# Minibinder side chains against a response regulator receiver domain

An aspartate stood out at this site, the only acidic residue on a surface rich in leucine, valine and proline. It belonged to the target, a response regulator receiver domain-containing protein from Rhodoblastus acidophilus.

Target sequence: MAAKEKFTRGRAVRIVYIDDDELLLQVAAVLVSAEGHEIHCVNDPGEAVESVLAFRPDLVLLDVMMPGIDGLQVLAGLRQHSVLDRTPVAFTTADASPDEVETLMQAGAAGIIAKPFTPSQLCKELSRIFVRSLPA

The starting design was a helical minibinder of 67 residues: MKKERKEEKEKEIEEIEKEFEGVSDGDIVGRAARKYIRIFLKTGRYEEALEFYEFFKKAYEEEKKRR

Structure prediction before any mutation:
């Protein structure tokens, strides 16, 4: 039994999801809660950094393209706070082309989730990203 | 023939969307499910649309039974 399995056994994952698409936030909230995890949805990217700091999530989901402030700018803002240095940030995107994926991964993404997503797709990707982010 | 099948699927989409509007007051979760089910159906992703639809329909039925 690997140490990472011991750390995640029976423990709810805490997630912040930042996306200007209010409807998709509600989809994610239903899906994540059905798996027994906690989620805090942020519809205004200008509130993203404060919300993440206040909620102390295990993982951040972050939309790439938002009006006014894109996801890469939000990520940069999060990383200005050392307490968030190790918090995995995964992106959601309508454009999962190889070029877009490469750009996001080079910026430090923990993973990429294509939109729209189904219940099984979201849960599978979140589990994979969370497991990969655990200390060795 | 293919044109008729496409029109039948669009009609199915509308029926599925209306089932979620049966919450009657424009429930944000119902609007979300309808929007994304329609996207899946219009792009030919029928299995994904069905998975999405069945998940949200079940969630609504379970919430009603909670009383």
């Amino acid at each position: 039994m690997a140490a990472k399995e011991k750390f995640t056994r029976g423990r709810a994952v805490r997630i912040v999801y930042i996306d200007d698409d209010e409807l998709l936030l509600q989809v994610a909230a239903v899906l994540v809660s059905a798996e027994g995890h906690e989620i805090h949805c942020v519809n205004d990217p200008g509130e993203a950094v404060e919300s993440v700091l206040a909620f102390r999530p295990d993982l951040v989901l972050l939309d790439v393209m938002m009006p006014g402030i894109d996801g890469l700018q939000v990520l940069a803002g999060l990383r200005q706070h050392s307490v968030l240095d190790r918090t995995p940030v995964a992106f959601t995107t309508a454009d999962a082309s190889p070029d877009e994926v490469e750009t996001l991964m080079q910026a430090g993404a923990a993973g990429i989730i294509a939109k729209p997503f189904t219940p099984s797709q979201l849960c599978k990707e979140l589990s994979r990203i969370f497991v990969r982010s655990l200390p060795a | 023939m293919k044109k008729e099948r496409k029109e039948e699927k669009e009609k199915e989409i509308e029926e599925i969307e209306k089932e979620f509007e049966g919450v009657s007051d424009g429930d944000i979760v119902g609007r979300a499910a309808r929007k994304y089910i329609r996207i899946f159906l219009k792009t030919g992703r029928y299995e994904e649309a069905l998975e999405f639809y069945e998940f949200f329909k079940k969630a609504y039925e379970e919430e009603k039974k909670r009383r």

All structures here were computed, so every effect on binding is a prediction and not a measurement. Each variant was made from the baseline, meaning the best design up to that point, and every replacement was in the binder.

## 1. A59L

A59L, in helix 3, left computed binding about where it was. The starting design had no reliable placement on the target, so the alanine's contacts were unknown. The leucine lay against target V30, a reasonable pairing of nonpolar side chains, but this brought no clear benefit and the starting design remained the baseline.

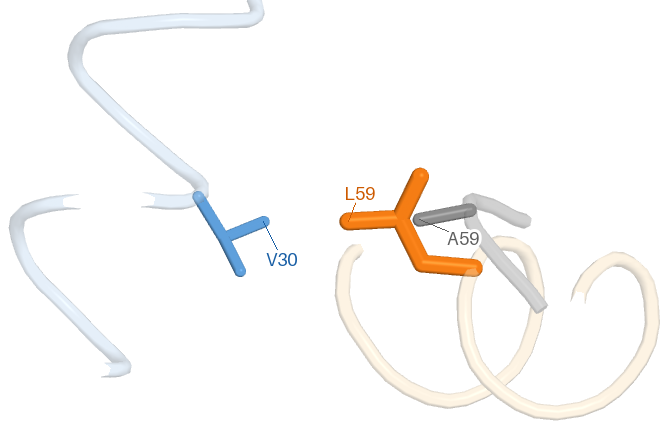
A59L is shown near target V30, with the old side chain in gray, the new one in orange and the target in blue. In every panel, a dashed line is a polar contact in that particular model; the text goes by what most predictions agree on, which may be fewer bonds.

## 2. F40E and E48M

With F40E in helix 2 and E48M in helix 3, the design ranked worse. One replacement traded an aromatic ring for a negative charge, and the other traded a negative charge for a flexible nonpolar chain. Neither this variant nor the baseline could be placed with confidence, so contacts could not explain the decline. Both replacements were dropped.

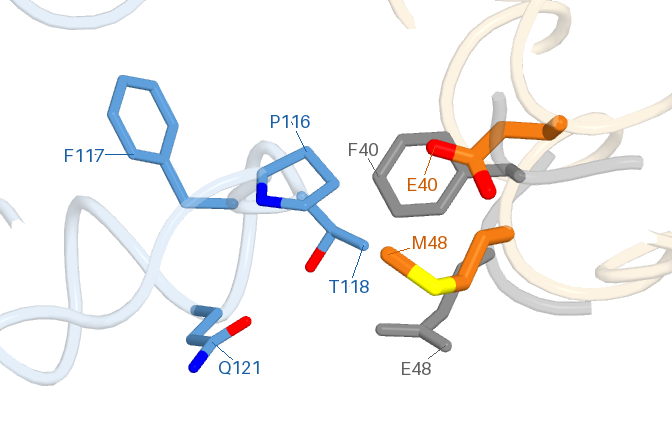
F40E and E48M are shown with target P116, F117, T118 and Q121.

## 3. F55W

The helix 3 replacement F55W made no appreciable difference to the ranking. The tryptophan rested on target V27, V30, L31 and P119, a nonpolar patch chemically suited to an aromatic ring. With the baseline's placement uncertain, there were no phenylalanine contacts to compare, and F55 stayed.

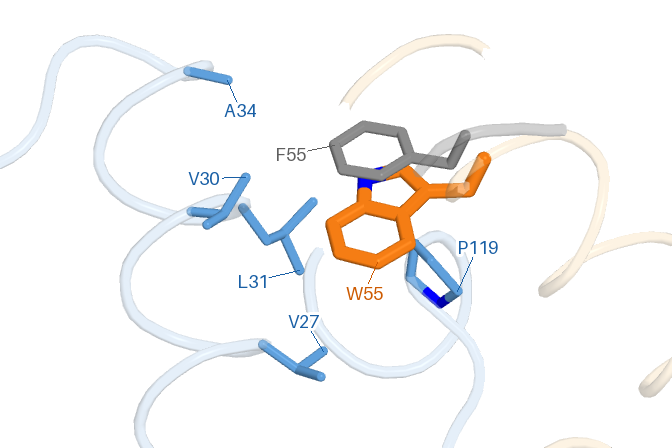
F55W appears alongside target V27, V30, L31, A34 and P119.

## 4. K2S and A33I

Combining K2S, in the N-terminal loop, with A33I, in helix 2, raised computed binding. Neither new residue touched the target consistently, so direct contacts did not account for the gain. The isoleucine may have improved packing within the binder, but neither replacement was tested alone. Both were carried into the new baseline.

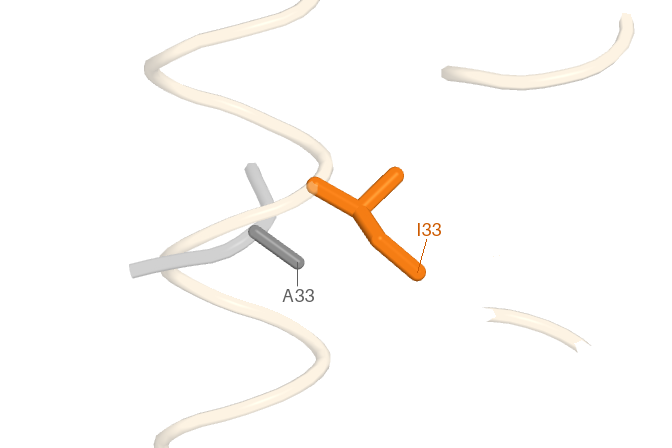
A33I is shown with no target residue near enough to be drawn.

## 5. E51R

E51R, in helix 3, weakened the modelled interaction. The glutamate had hydrogen-bonded to target T118 and S120, including the backbone of S120, and had rested against T118 and P119. With arginine, the binder no longer had a dependable position on the target.

These target residues lay at the start of a helix, where exposed backbone NH groups often favor a negative side chain. Reversing the charge probably spoiled that match. The baseline kept E51.

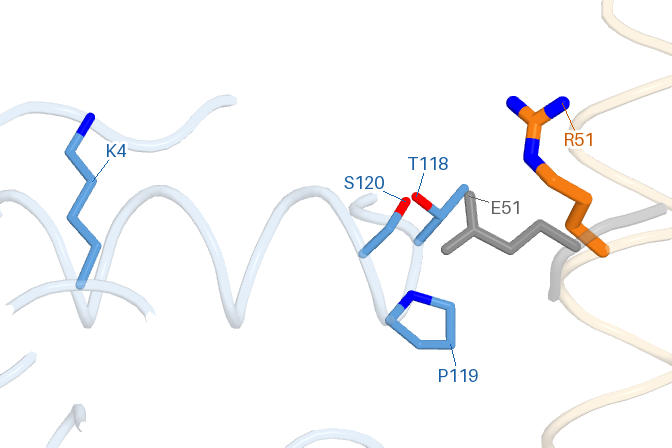
E51R is drawn with target K4, T118, P119 and S120.

## 6. A32I

After A32I in helix 2, the design ranked far better. Alanine had reached only target L23, whereas isoleucine touched both L23 and V27. Elsewhere, binder Y36 gained a hydrogen bond to the backbone of target L24, and binder I28 lost contact with target Q26.

Target L23 and V27 sat one helical turn apart, and the larger, branched side chain plausibly filled the space between them, burying more nonpolar surface. A32I joined K2S and A33I in the baseline.

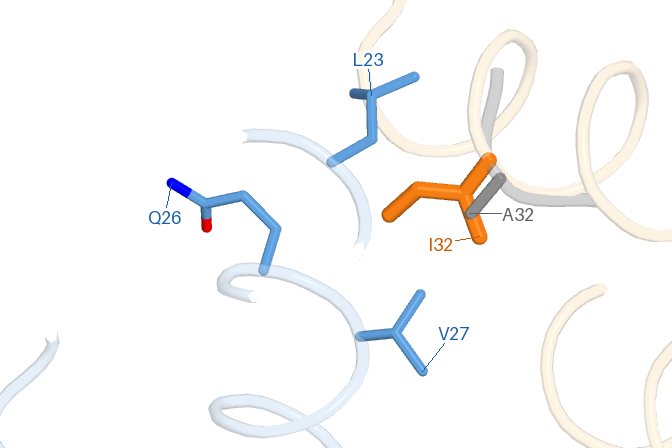
A32I is shown beside target L23, Q26 and V27.

## 7. R45Q and F56W

Pairing R45Q, in the loop between helices 2 and 3, with F56W, in helix 3, sent computed binding sharply down. The arginine had hydrogen-bonded to the backbone of target P116, while the shorter glutamine made no lasting contact. The tryptophan kept the phenylalanine's contacts with target V27 and V30 but lost L31. Binder E48 also lost its hydrogen bond to target Q121.

Polar and nonpolar contacts suffered together, so the cost could not be assigned to either replacement. Neither was kept.

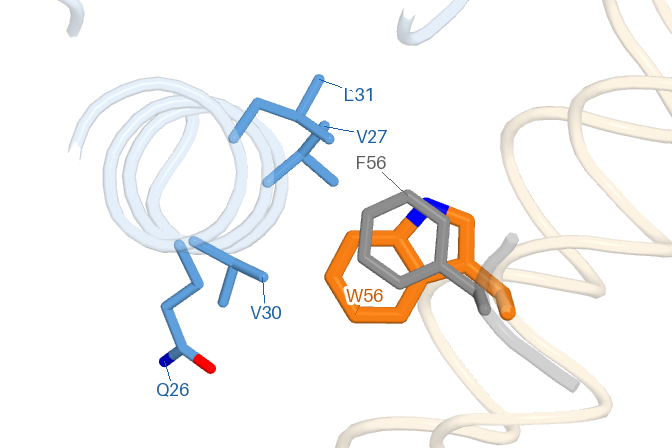
F56W is shown with target Q26, V27, V30 and L31.

## 8. F55W

Made on the current baseline, F55W gave a design expected to be a much weaker binder. The phenylalanine had lain against target V30, L31 and P119. Tryptophan retained these and added target A34, but binder Y36 stopped packing against target L23.

The bigger ring may have nudged the binder out of a close fit. That could also explain why it cost nothing in variant 3, whose baseline had no well-defined fit to disturb. F55 was retained.

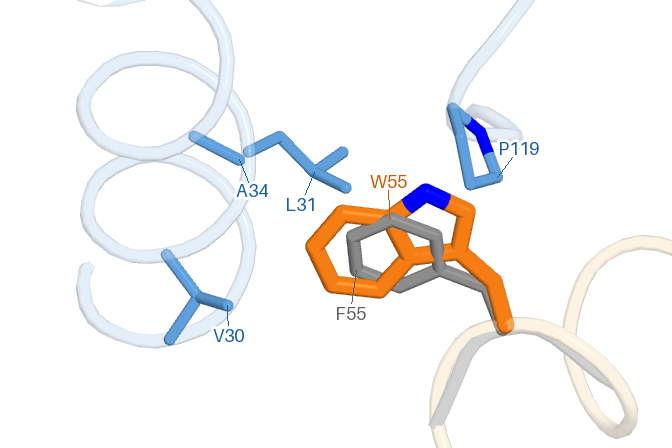
F55W is drawn among target V30, L31, A34 and P119.

## 9. F56M

The modelled interaction became much weaker with F56M in helix 3. Phenylalanine had covered target V27, V30 and L31, but methionine held no steady contact with the target. Although both are hydrophobic, a thin, flexible chain apparently could not stand in for a broad, rigid ring. The baseline was unchanged.

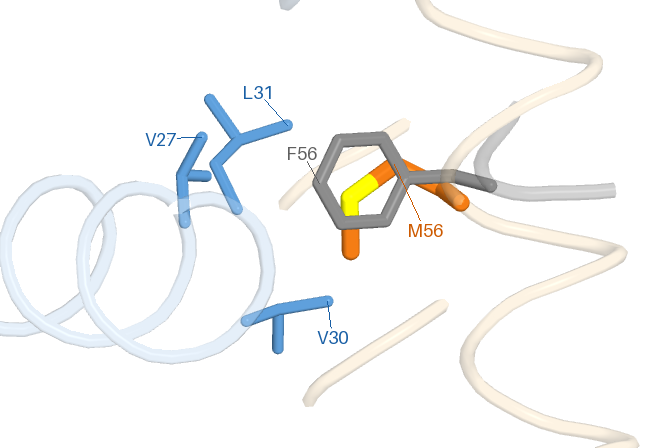
F56M appears with target V27, V30 and L31.

## 10. I32L

I32L, in helix 2, made the design far less likely to bind, by the model. Isoleucine had spanned target L23 and V27, and with leucine the complex had no trustworthy arrangement.

The two side chains are the same size, but isoleucine branches one carbon closer to the backbone. Since alanine had also done much worse here, the position seemed to need both bulk and a particular shape. I32 stayed.

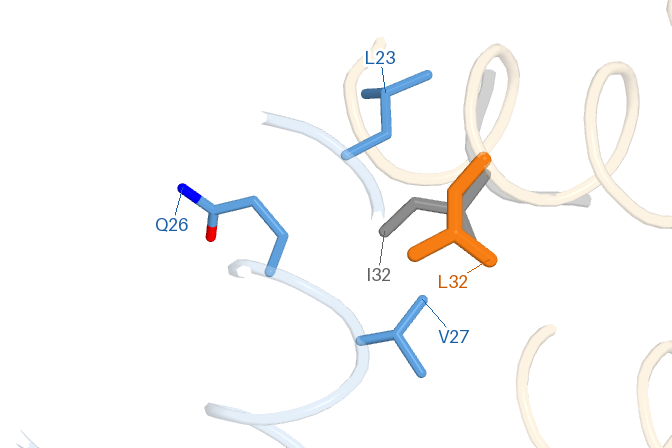
I32L is shown next to target L23, Q26 and V27.

## 11. F52T

Computed binding went down with F52T in helix 3. The phenylalanine had touched target V27, while the small, polar threonine touched target P119 instead. Binder R31 gained a hydrogen bond to target Q26, binder Y36 gained one to the backbone of target F117, and binder F40 settled against that same F117.

In exchange, binder K35 lost its salt bridge to target D21, the site's lone aspartate, and binder Y36 lost its hydrogen bonds to target D21 and the L24 backbone. Removing the ring apparently let the interface slip into a less favorable arrangement, and the variant was set aside.

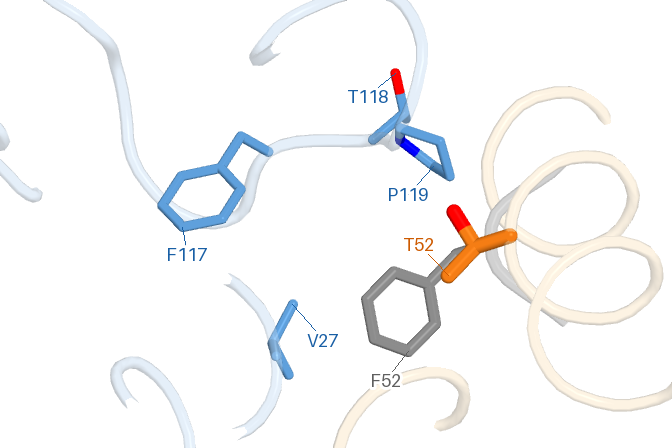
F52T is drawn with target V27, F117, T118 and P119.

## 12. A59L

On the current baseline, A59L ranked better. Alanine had made no consistent contact, whereas leucine reached target V30, extending the nonpolar face formed by binder F55 and F56 by a helical turn.

The same contact had brought no clear gain in variant 1. A likely reading is that added packing at the edge helped only once the rest of the interface was seated. A59L was carried forward.

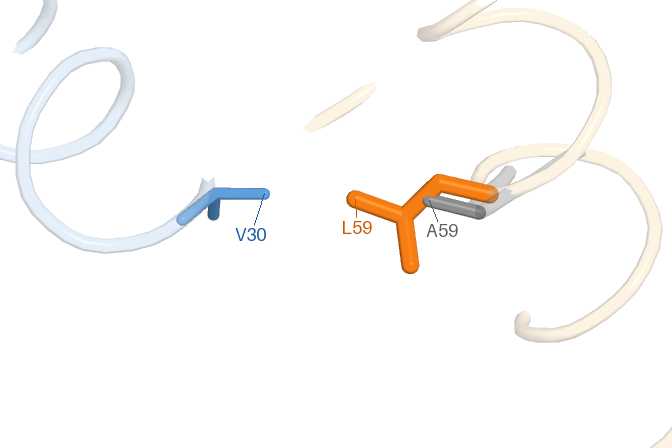
A59L is shown beside target V30.

## 13. K35R and F55W

Together, K35R in helix 2 and F55W in helix 3 greatly weakened the modelled interaction. The lysine had formed a salt bridge with target D21, and the phenylalanine had contacted target V30, L31 and P119. The variant could not be positioned reliably.

Arginine preserves lysine's charge but changes its reach and geometry. Whether that mattered was unclear, because F55W alone had been very costly in variant 8. Neither replacement was adopted.

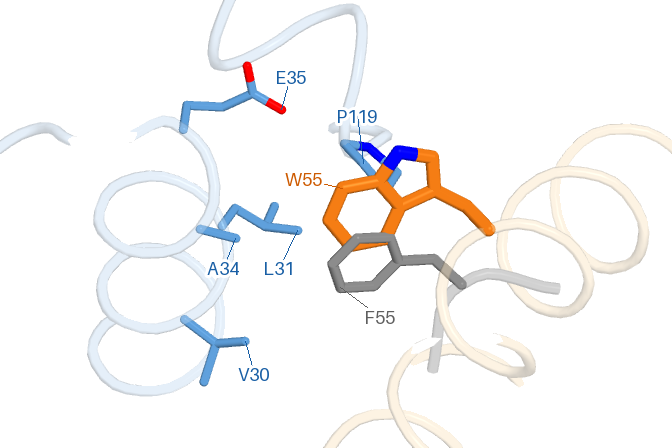
F55W appears near target V30, L31, A34, E35 and P119.

## 14. R31D

With R31D in helix 2, computed binding fell steeply. Both arginine and aspartate touched target L23, so the local contact did not explain the fall. Binder I28 gained contact with target Q26, while binder R45 lost a hydrogen bond to the backbone of target K115.

A negative charge may have been unwelcome on the helix facing target D21, and aspartate also tends to destabilize helices, but neither cause was established. The baseline kept R31.

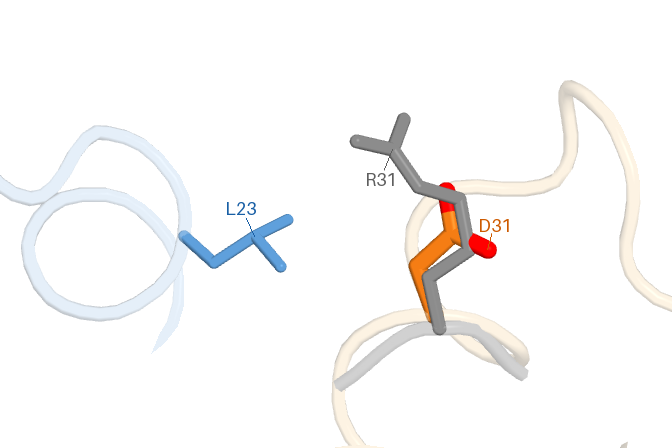
R31D is shown with target L23.

## 15. F52T and F55W

The helix 3 pair F52T and F55W ranked far worse. As in the single variants, binder position 52 switched from target V27 to P119, and the tryptophan added target A34 to the contacts at position 55. Binder I28 met target Q26, and binder Y36 and F40 again engaged target F117.

Meanwhile, binder R31 left target L23, and binder K35 and Y36 both lost their bonds to target D21. The smaller side chain evidently did not compensate for the larger one, and the baseline stood.

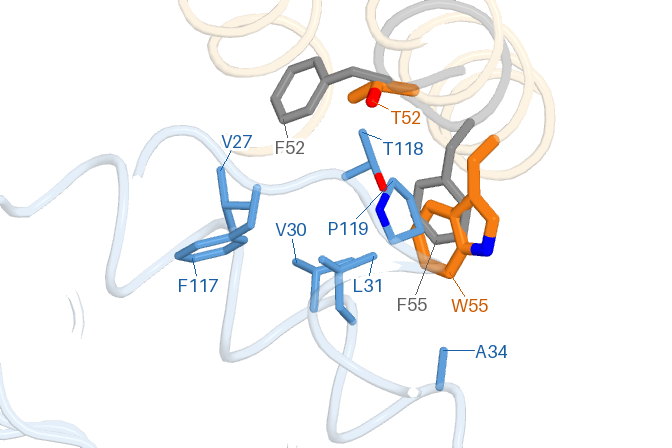
F52T and F55W are drawn with target V27, V30, L31, A34, F117, T118 and P119.

## 16. I32L

I32L, now made with binder L59 present, was expected to give a much weaker binder. As in variant 10, exchanging the isoleucine that touched target L23 and V27 left the binder's placement uncertain. The extra packing on helix 3 did not appear to offset the change of shape on helix 2, so I32 remained.

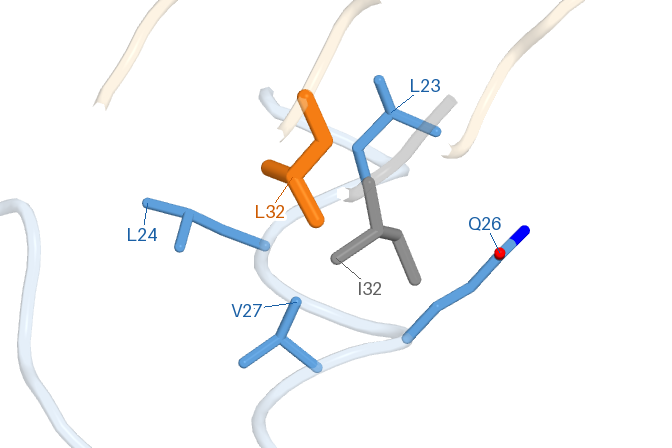
I32L appears alongside target L23, L24, Q26 and V27.

## The final design and what the target favored

The best design was variant 12, carrying K2S, A32I, A33I and A59L. It ranked far better than the start, and its interface was predicted with confidence.

Final sequence: MSKERKEEKEKEIEEIEKEFEGVSDGDIVGRIIRKYIRIFLKTGRYEEALEFYEFFKKLYEEEKKRR

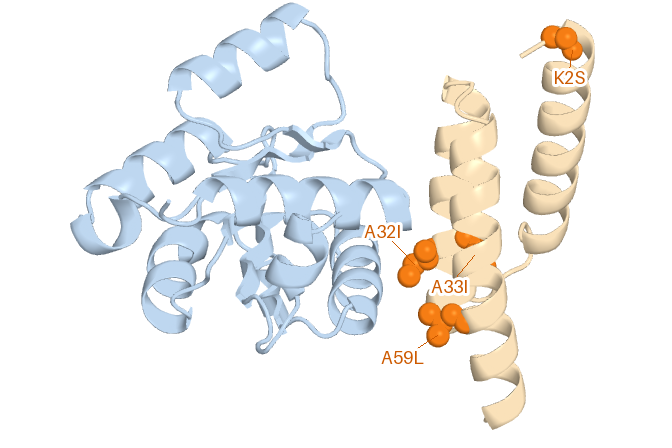
The whole final complex is shown with the target in pale blue, the binder in pale orange and the side chains that differ from the start as orange spheres.

The predictions favored closely fitted nonpolar side chains along target L23, V27, V30 and L31. On the binder, that meant isoleucine at 32, phenylalanines at 52, 55 and 56, and, once the interface was established, leucine at 59. Binder Y36 also lay on this target helix and joined binder I39 and F40 against target P116, though none of the three was tested alone.

Polar contacts bordered this core. The favored design met target D21 with K35 and Y36, the backbone of target K115 and P116 with R45, target Q121 with E48, and target T118 and S120 with E51. Of these binder residues, only E51 was replaced in isolation.

The predictions argued against reversing the charge at binder positions 31 or 51, using leucine at 32, removing the rings at 52 or 56, and enlarging 55 to tryptophan. In the modelled complexes, matching the target's shape and charge appeared to matter more than simply reaching additional residues.